Mutating a nanobody against a ribonuclease P protein

Target, the ribonuclease P protein component from an unclassified Elusimicrobiota bacterium: MAPDAGAVRYTFSYDERLHRDRDFQHVFKKGRKLVHPALFIYVYRRPEGGEARRLGLVTSRKVGSAVKRNRLKRRLREIFRLNKHNLAPGIDIIFVLRSAAVSLDYRQLSEIVMGLFAKAGAVL

Starting binder, a 121-residue nanobody: EVQLVESGGGLVQAGGFLRLSCELRGSDFFGIPMAWFRQAPGKEREFVAGMDPFGETEEFVKGRFTISRDNAKSTVYLQMSSLKPEDTAIYFCARPKNYDLDYDESAYAYWGRGTQVTVSS

Backbone model:
Amino acid sequence: MAPDAGAVRYTFSYDERLHRDRDFQHVFKKGRKLVHPALFIYVYRRPEGGEARRLGLVTSRKVGSAVKRNRLKRRLREIFRLNKHNLAPGIDIIFVLRSAAVSLDYRQLSEIVMGLFAKAGAVL
Amino acid sequence: EVQLVESGGGLVQAGGFLRLSCELRGSDFFGIPMAWFRQAPGKEREFVAGMDPFGETEEFVKGRFTISRDNAKSTVYLQMSSLKPEDTAIYFCARPKNYDLDYDESAYAYWGRGTQVTVSS
Repeated sequence: MAPDAGAVRYTFSYDERLHRDRDFQHVFKKGRKLVHPALFIYVYRRPEGGEARRLGLVTSRKVGSAVKRNRLKRRLREIFRLNKHNLAPGIDIIFVLRSAAVSLDYRQLSEIVMGLFAKAGAVL
Repeated sequence: EVQLVESGGGLVQAGGFLRLSCELRGSDFFGIPMAWFRQAPGKEREFVAGMDPFGETEEFVKGRFTISRDNAKSTVYLQMSSLKPEDTAIYFCARPKNYDLDYDESAYAYWGRGTQVTVSS
């Protein structure tokens, strides 16, 4: 029987998002920070493990209007959603968006994100 | 159970200065974004200053108001200088719903009770 085409889920559910301040604070305090002119990432490998890869997004008003910030966040969620199965399980990731990210198209942003994941040792 | 407690307001003459404090209680303070708003009588609340999780600031009262933080005391400050009668308002500290600062009060989930600043001419 052929594998189910839906065996790999490309959804972005509630449990794949960082919600609590405690979780953000752990990543900020203990995560590995990597910097690119357009964005930083923090990557934290949870010592308790687990399967979920969880995402948090931070912008400031300096990045641009609320419309631009929300569009940029949607792009990052999509990149995560489509690529999360290539990432190590049990990691928490925060992207910090900088103003230079506003001028990037989707492919440029995706390449930067995937490069940062690789550099952080987050890729399987 | 997150609680924001402002202090440091009072009566001051024009040209004077005040330092407002906002203590975060019920949560670890590290990396929490914070903002100051103010509301004059009969007016809408307006953004005054904010600080993101990384210490980057937005300050609307250019050259006169400065925001800072002390993580050890779980406190954010608003240093107010060259005060004018038009600065008279209730000053509120607030924490946004997410980790983004915003100028719109509707983006904020937690509010202090406010501290009155009155600037006499």

The site on the target has a hydrophobic patch formed by helical Phe24 and Phe28 and strand residues Phe40, Tyr42, Val58 and Val96. Its polar parts include Asp21, Gln25 and Lys29, the Thr59–Ser60 loop, and the basic Arg61, Lys62, Arg69, Lys73 and Arg98. Numbering is sequential along each chain rather than by antibody convention.

All structures and outcomes here are computed predictions, not measurements. Each candidate is made from, and compared with, the best design so far, called the parent sequence.

Candidate 1. The model says Asp28Ser in CDR1 with Pro96Ala in CDR3 greatly weakens the interface. Binder Asp28 forms a salt bridge with target Lys29, which neutral serine cannot replace, while Pro96 has no steady contact but may shape its loop. The candidate cannot be placed reliably, so both explanations are tentative.

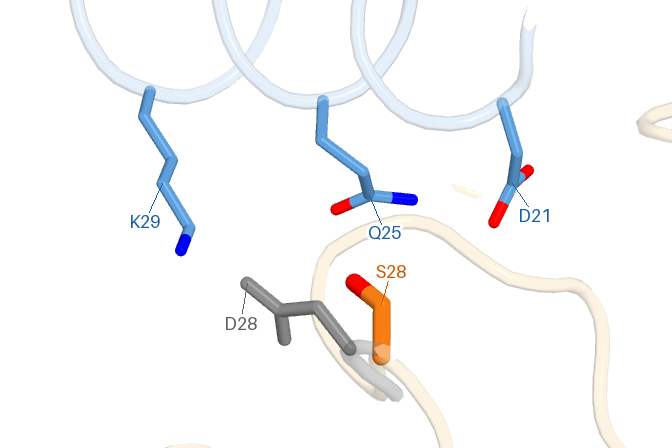
Asp28Ser with target Asp21, Gln25 and Lys29, showing the old side chain in gray, the new in orange and target residues in blue. The close-ups each come from a single predicted structure, whose polar contacts are dashed; the text goes by what most predictions agree on, which may be fewer bonds.

Candidate 2. For the binder carrying Phe54Leu in CDR2 and Leu101Phe in CDR3, predicted association is strongly favored over the parent sequence. Leu54 keeps the contacts with target Phe28, Tyr42 and Val96 and adds Phe40. Where Leu101 only grazes the target, Phe101 rests on Ser60 and forms backbone-to-backbone hydrogen bonds with Thr59 and Arg61. Binder Asp102 also gains a salt bridge to Arg61. A better-seated CDR3 and a closer hydrophobic fit may both contribute, and both mutations are carried forward.

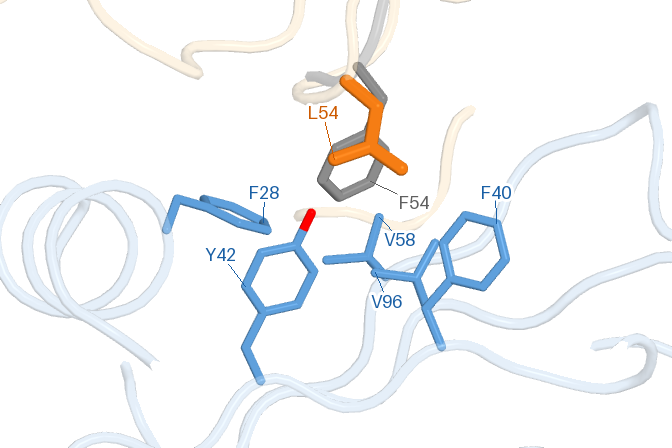
Phe54Leu with target Phe28, Phe40, Tyr42, Val58 and Val96.

Candidate 3. Built with Phe30Tyr in CDR1 and Arg95Phe in CDR3, this candidate is predicted to be much the weaker binder. In the parent sequence, Phe30 lies against target Phe28 and Lys29, and Arg95 pairs with target Asp21. Losing that charge pair or burying a new hydroxyl could be costly, but there is no dependable pose to inspect.

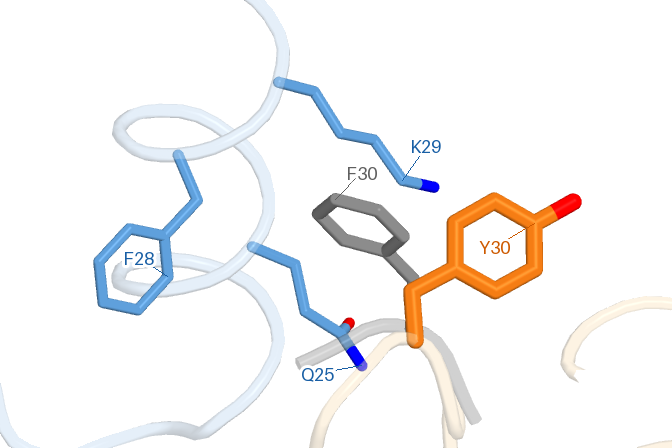
Phe30Tyr, overlaid on the parent's pose, with target Gln25, Phe28 and Lys29.

Candidate 4. Carrying Asp28Ala in CDR1 and Asp102Asn in CDR3, the binder forms a far weaker modelled interaction. Ala28 still touches target Gln25 but loses the bridge to Lys29. Asn102 hydrogen-bonds to target Arg61, where aspartate forms salt bridges with Arg61 and Arg69. These basic partners probably prefer carboxylates, though the two losses cannot be separated.

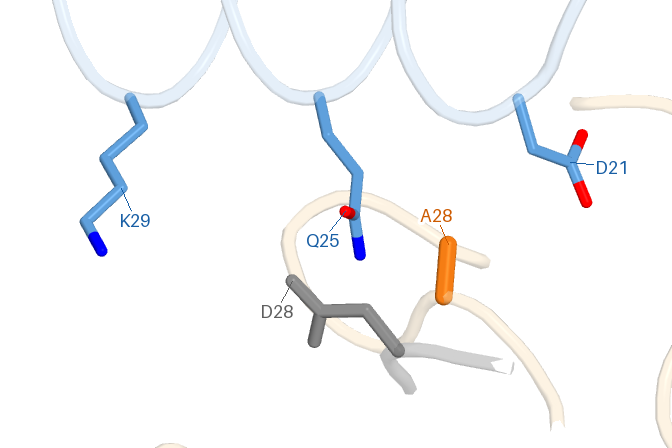
Asp28Ala with target Asp21, Gln25 and Lys29.

Candidate 5. Introducing Leu54Val in CDR2 and Asp100Tyr in CDR3 is expected to lower binding sharply. The shorter Val54 no longer reaches target Phe28. Tyr100 gives up aspartate's salt bridges to target Arg69 and Lys73 and only brushes Thr59. The pose shifts and CDR3 loses its backbone pairing with Thr59, suggesting that a bulky neutral ring suits this basic region poorly.

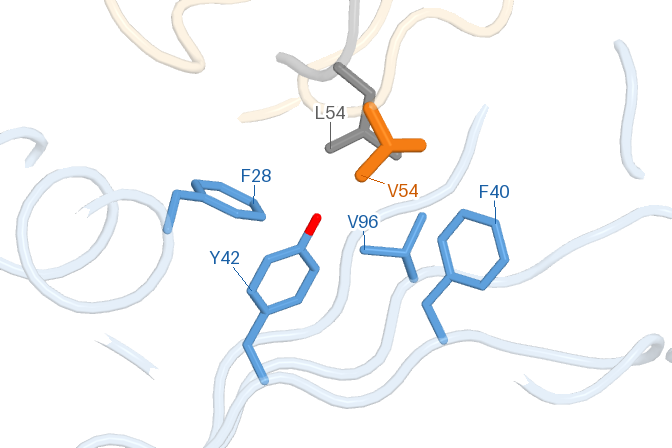
Leu54Val with target Phe28, Phe40, Tyr42 and Val96.

Candidate 6. The model says Pro53Val in CDR2 leaves the interface about as strong as before. Valine keeps proline's contacts with target Phe28 and Val58 and adds Val96. Losses elsewhere, including the bridge from binder Asp100 to target Arg69, may offset the extra packing. The parent sequence stays unchanged.

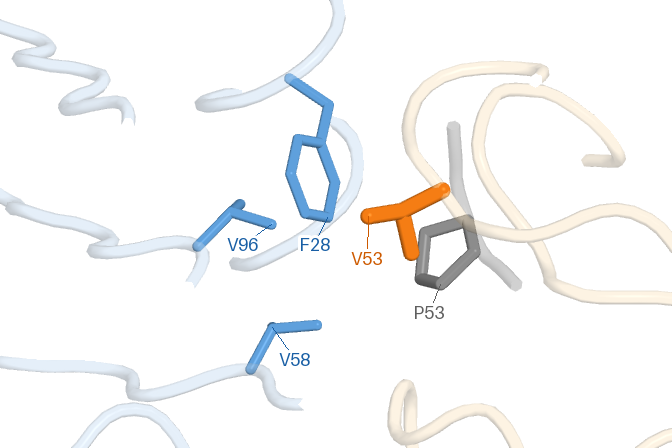
Pro53Val with target Phe28, Val58 and Val96.

Candidate 7. For the binder carrying Gly31Ala in CDR1, computed association is favored over the parent sequence. Glycine makes no steady contact, whereas alanine packs against target Phe28. The added methyl probably fills a small space beside the ring and may also stiffen the loop. Ala31 is carried forward.

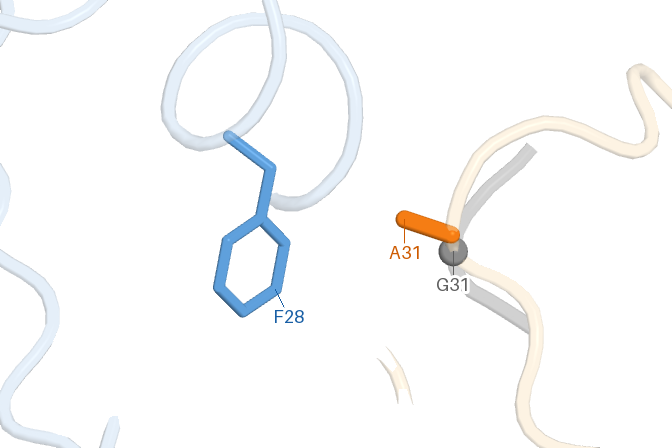
Gly31Ala with target Phe28.

Candidate 8. The candidate combining Asp28Ser, Leu54Pro and Phe101Leu, one in each CDR, is predicted to be a far weaker binder. Ser28 loses the bridge to target Lys29, and Pro54 touches target Phe28 in place of Phe40 and Val96. Leu101 only skims the target, without the backbone bonds to Thr59 and Arg61. Any of these losses could contribute.

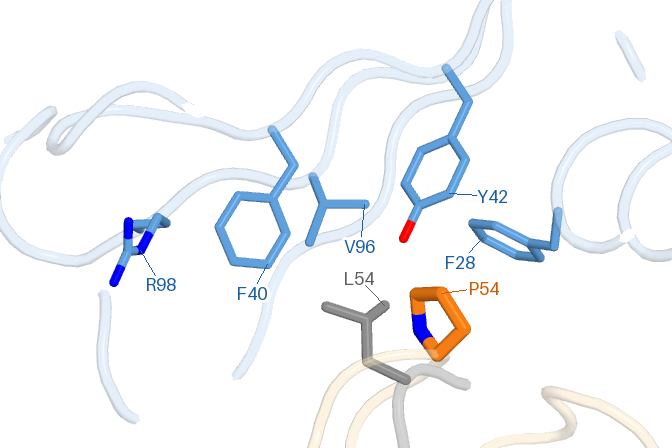
Leu54Pro with target Phe28, Phe40, Tyr42, Val96 and Arg98.

Candidate 9. Carrying Pro53Tyr in CDR2, the binder forms a weaker predicted interaction than the parent sequence. Tyrosine extends the packing from target Phe28 to Val58 and Val96, while binder Tyr99 loses its hydrogen bond to target Asp21. The large ring may disturb its neighbors, so touching more of the patch is not necessarily a gain.

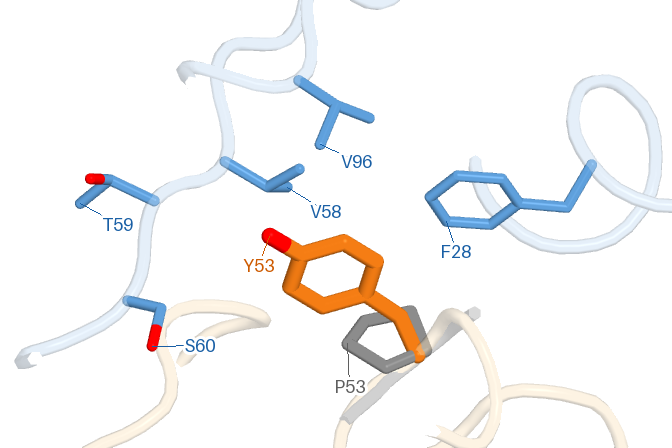
Pro53Tyr with target Phe28, Val58, Thr59, Ser60 and Val96.

Candidate 10. Introducing Phe30Gly in CDR1 and Asp100Ala in CDR3 is expected to lower binding greatly. Glycine removes the ring that lies on target Phe28 and Lys29. Alanine removes the carboxylate that hydrogen-bonds to target Thr59 and pairs with Lys73. No reliable pose emerges, plausibly because both loops lose an anchor.

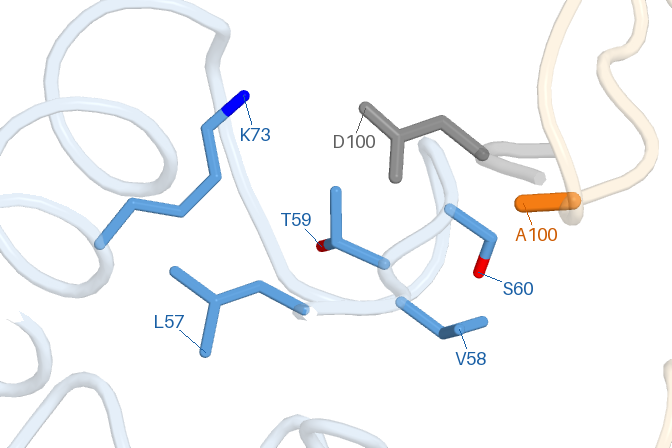
Asp100Ala with target Leu57, Val58, Thr59, Ser60 and Lys73.

Candidate 11. The model says Ala31Val, Leu54Ile and Asp102Thr, spread across the CDRs, severely weaken the interface. Branching close to the backbone may spoil the fit that Ala31 has with target Phe28, or that Leu54 has with target Phe40 and Val96. Threonine also lacks the charge to pair with target Arg61 and Arg69. With the binder's placement uncertain, the cause stays open.

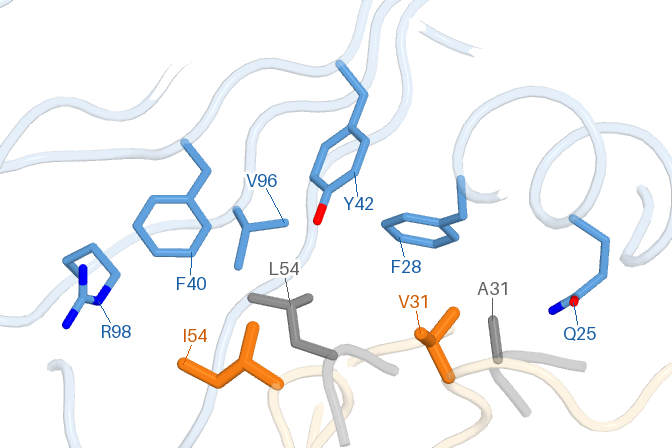
Leu54Ile and Ala31Val with target Gln25, Phe28, Phe40, Tyr42, Val96 and Arg98.

Candidate 12. For the binder carrying Asp28Gly in CDR1 with Asp100Phe and Phe101Tyr in CDR3, predicted association is strongly disfavored. The acidic partners of target Lys29 and Lys73 both disappear, and the model finds no convincing arrangement. Charge loss is a plausible cause, so little can be concluded about the added hydroxyl at binder position 101.

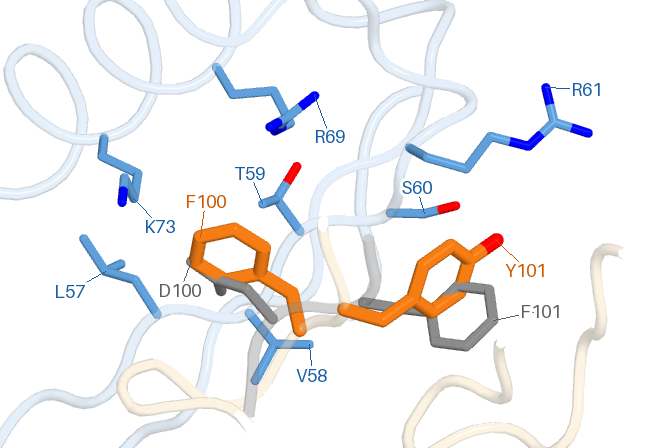
Asp100Phe and Phe101Tyr with target Leu57, Val58, Thr59, Ser60, Arg61, Arg69 and Lys73.

Candidate 13. Built with Ser27Arg and Ile32Pro, both in CDR1, this candidate is predicted to bind far more weakly. Ser27 and Ile32 make only glancing contacts. Arg27 likewise just grazes target Arg20 and Asp21, and Pro32 has no steady partner. However, binder Asp28 and Phe30 lose their backbone hydrogen bonds to target Gln25, which suggests an indirect effect on loop shape.

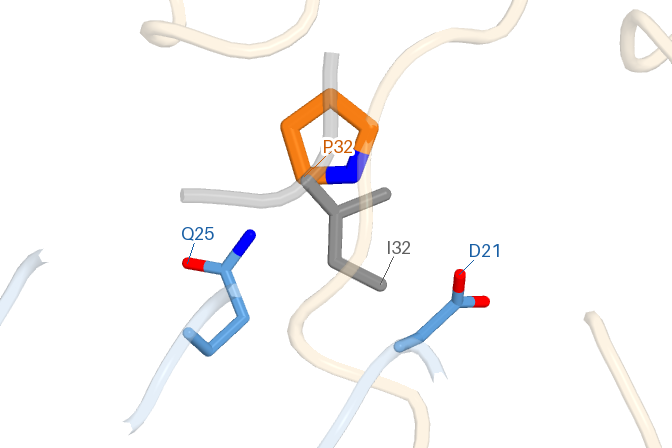
Ile32Pro with target Asp21 and Gln25.

Candidate 14. Carrying Asp28Ser, Asp52Gly and Phe101Leu, the binder forms a much weaker computed interaction. As in candidate 8, Ser28 lacks the bridge to target Lys29, and Leu101 lacks the backbone bonds to target Thr59 and Arg61. Position 52 in CDR2 has no steady contact before or after, but nearby binder Glu56 and Glu58 lose their bridges to target Arg98 and Lys62, perhaps because glycine loosens the loop.

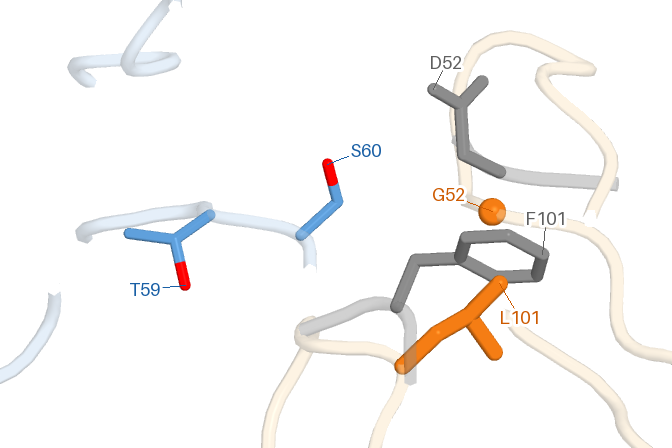
Phe101Leu and Asp52Gly with target Thr59 and Ser60.

Candidate 15. Introducing Pro53Val, now alongside Ala31, is expected to leave binding about the same. Valine again covers target Phe28, Val58 and Val96. Hydrogen bonds from binder Asp28 to target Gln25 and from binder Tyr99 to target Asp21 are lost, possibly cancelling the gains. The parent sequence is retained.

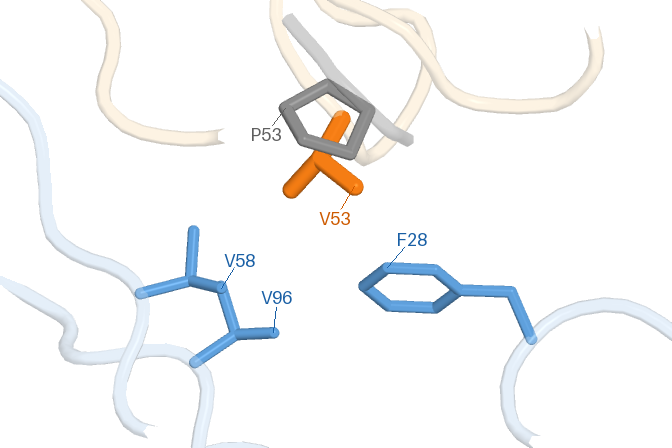
Pro53Val with target Phe28, Val58 and Val96.

Candidate 16. The model says Pro53Val in CDR2 with Lys97Arg and Tyr99Phe in CDR3 strengthens the interface. Phe99 gives up the hydrogen bond to target Asp21 but still packs against Asp21 and Phe24, adding Gln25, Phe28 and Val58. Val53 packs as in candidate 15, and neither Lys97 nor Arg97 steadily touches the target. Since Pro53Val alone is neutral, a better fit of the less polar ring is a likely explanation, although Arg97 or a combined effect may matter. All three mutations are carried forward.

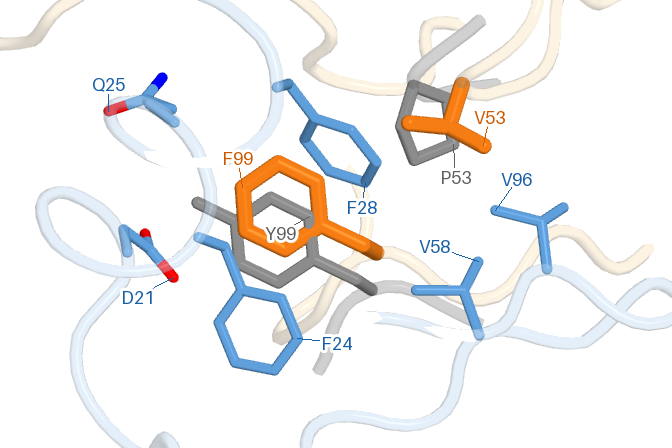
Tyr99Phe and Pro53Val with target Asp21, Phe24, Gln25, Phe28, Val58 and Val96.

Candidate 17. For the binder carrying Val53Tyr and Leu54Asp in CDR2 with Phe101Leu in CDR3, predicted association is disfavored relative to the parent sequence. Tyr53 touches the same target residues as valine. Asp54 loses leucine's contacts with target Phe40, Val96 and Arg98, consistent with a short charged group suiting that largely hydrophobic surface poorly. Leu101 again lacks the backbone pairing with target Thr59 and Arg61.

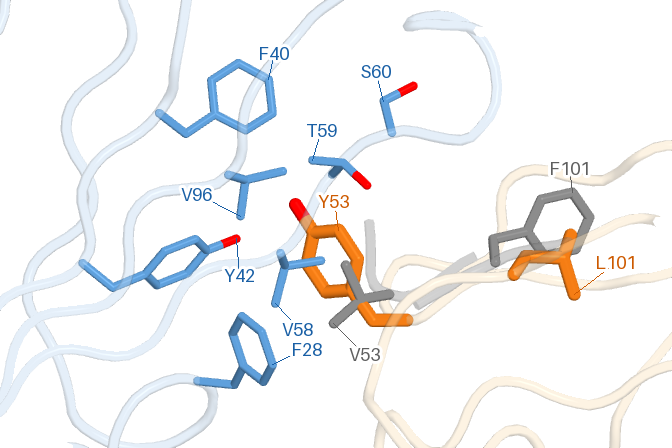
Val53Tyr and Phe101Leu with target Phe28, Phe40, Tyr42, Val58, Thr59, Ser60 and Val96.

The best design is candidate 16, which carries Gly31Ala, Pro53Val, Phe54Leu, Lys97Arg, Tyr99Phe and Leu101Phe. It is predicted to bind far better than the starting nanobody, and its interface is modelled with confidence.

Final sequence: EVQLVESGGGLVQAGGFLRLSCELRGSDFFAIPMAWFRQAPGKEREFVAGMDVLGETEEFVKGRFTISRDNAKSTVYLQMSSLKPEDTAIYFCARPRNFDFDYDESAYAYWGRGTQVTVSS

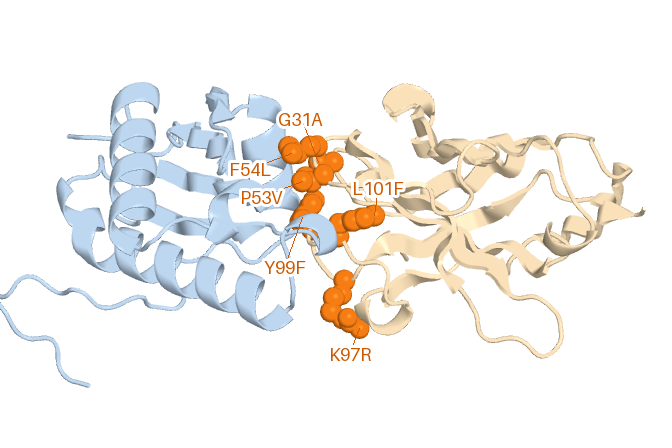
The whole final complex, with the target in pale blue, the binder in pale orange and side chains that differ from the start as orange spheres.

The predictions favor a binder that covers the patch around target Phe28 with hydrophobic side chains of the right size: phenylalanine at binder positions 30 and 99, alanine at 31, valine or proline at 53 and leucine at 54. In CDR3 they favor Phe101, which lies on target Ser60 while its backbone pairs with Thr59 and Arg61.

Around that core they favor complementary charge. Binder Asp28 pairs with target Lys29, Asp100 with Lys73, Asp102 with Arg61, Glu56 with Arg98, Glu58 with Lys62 and Arg95 with Asp21.

The predictions argue against tyrosine at binder position 53. They also disfavor candidates that replace Phe30, Arg95 or the aspartates at 28, 100 and 102, return 101 to leucine, put valine, isoleucine, proline or aspartate at 54, or risk loop shape with Pro32 or Gly52. These further warnings all come from combined mutations, so the cost of each one alone remains uncertain.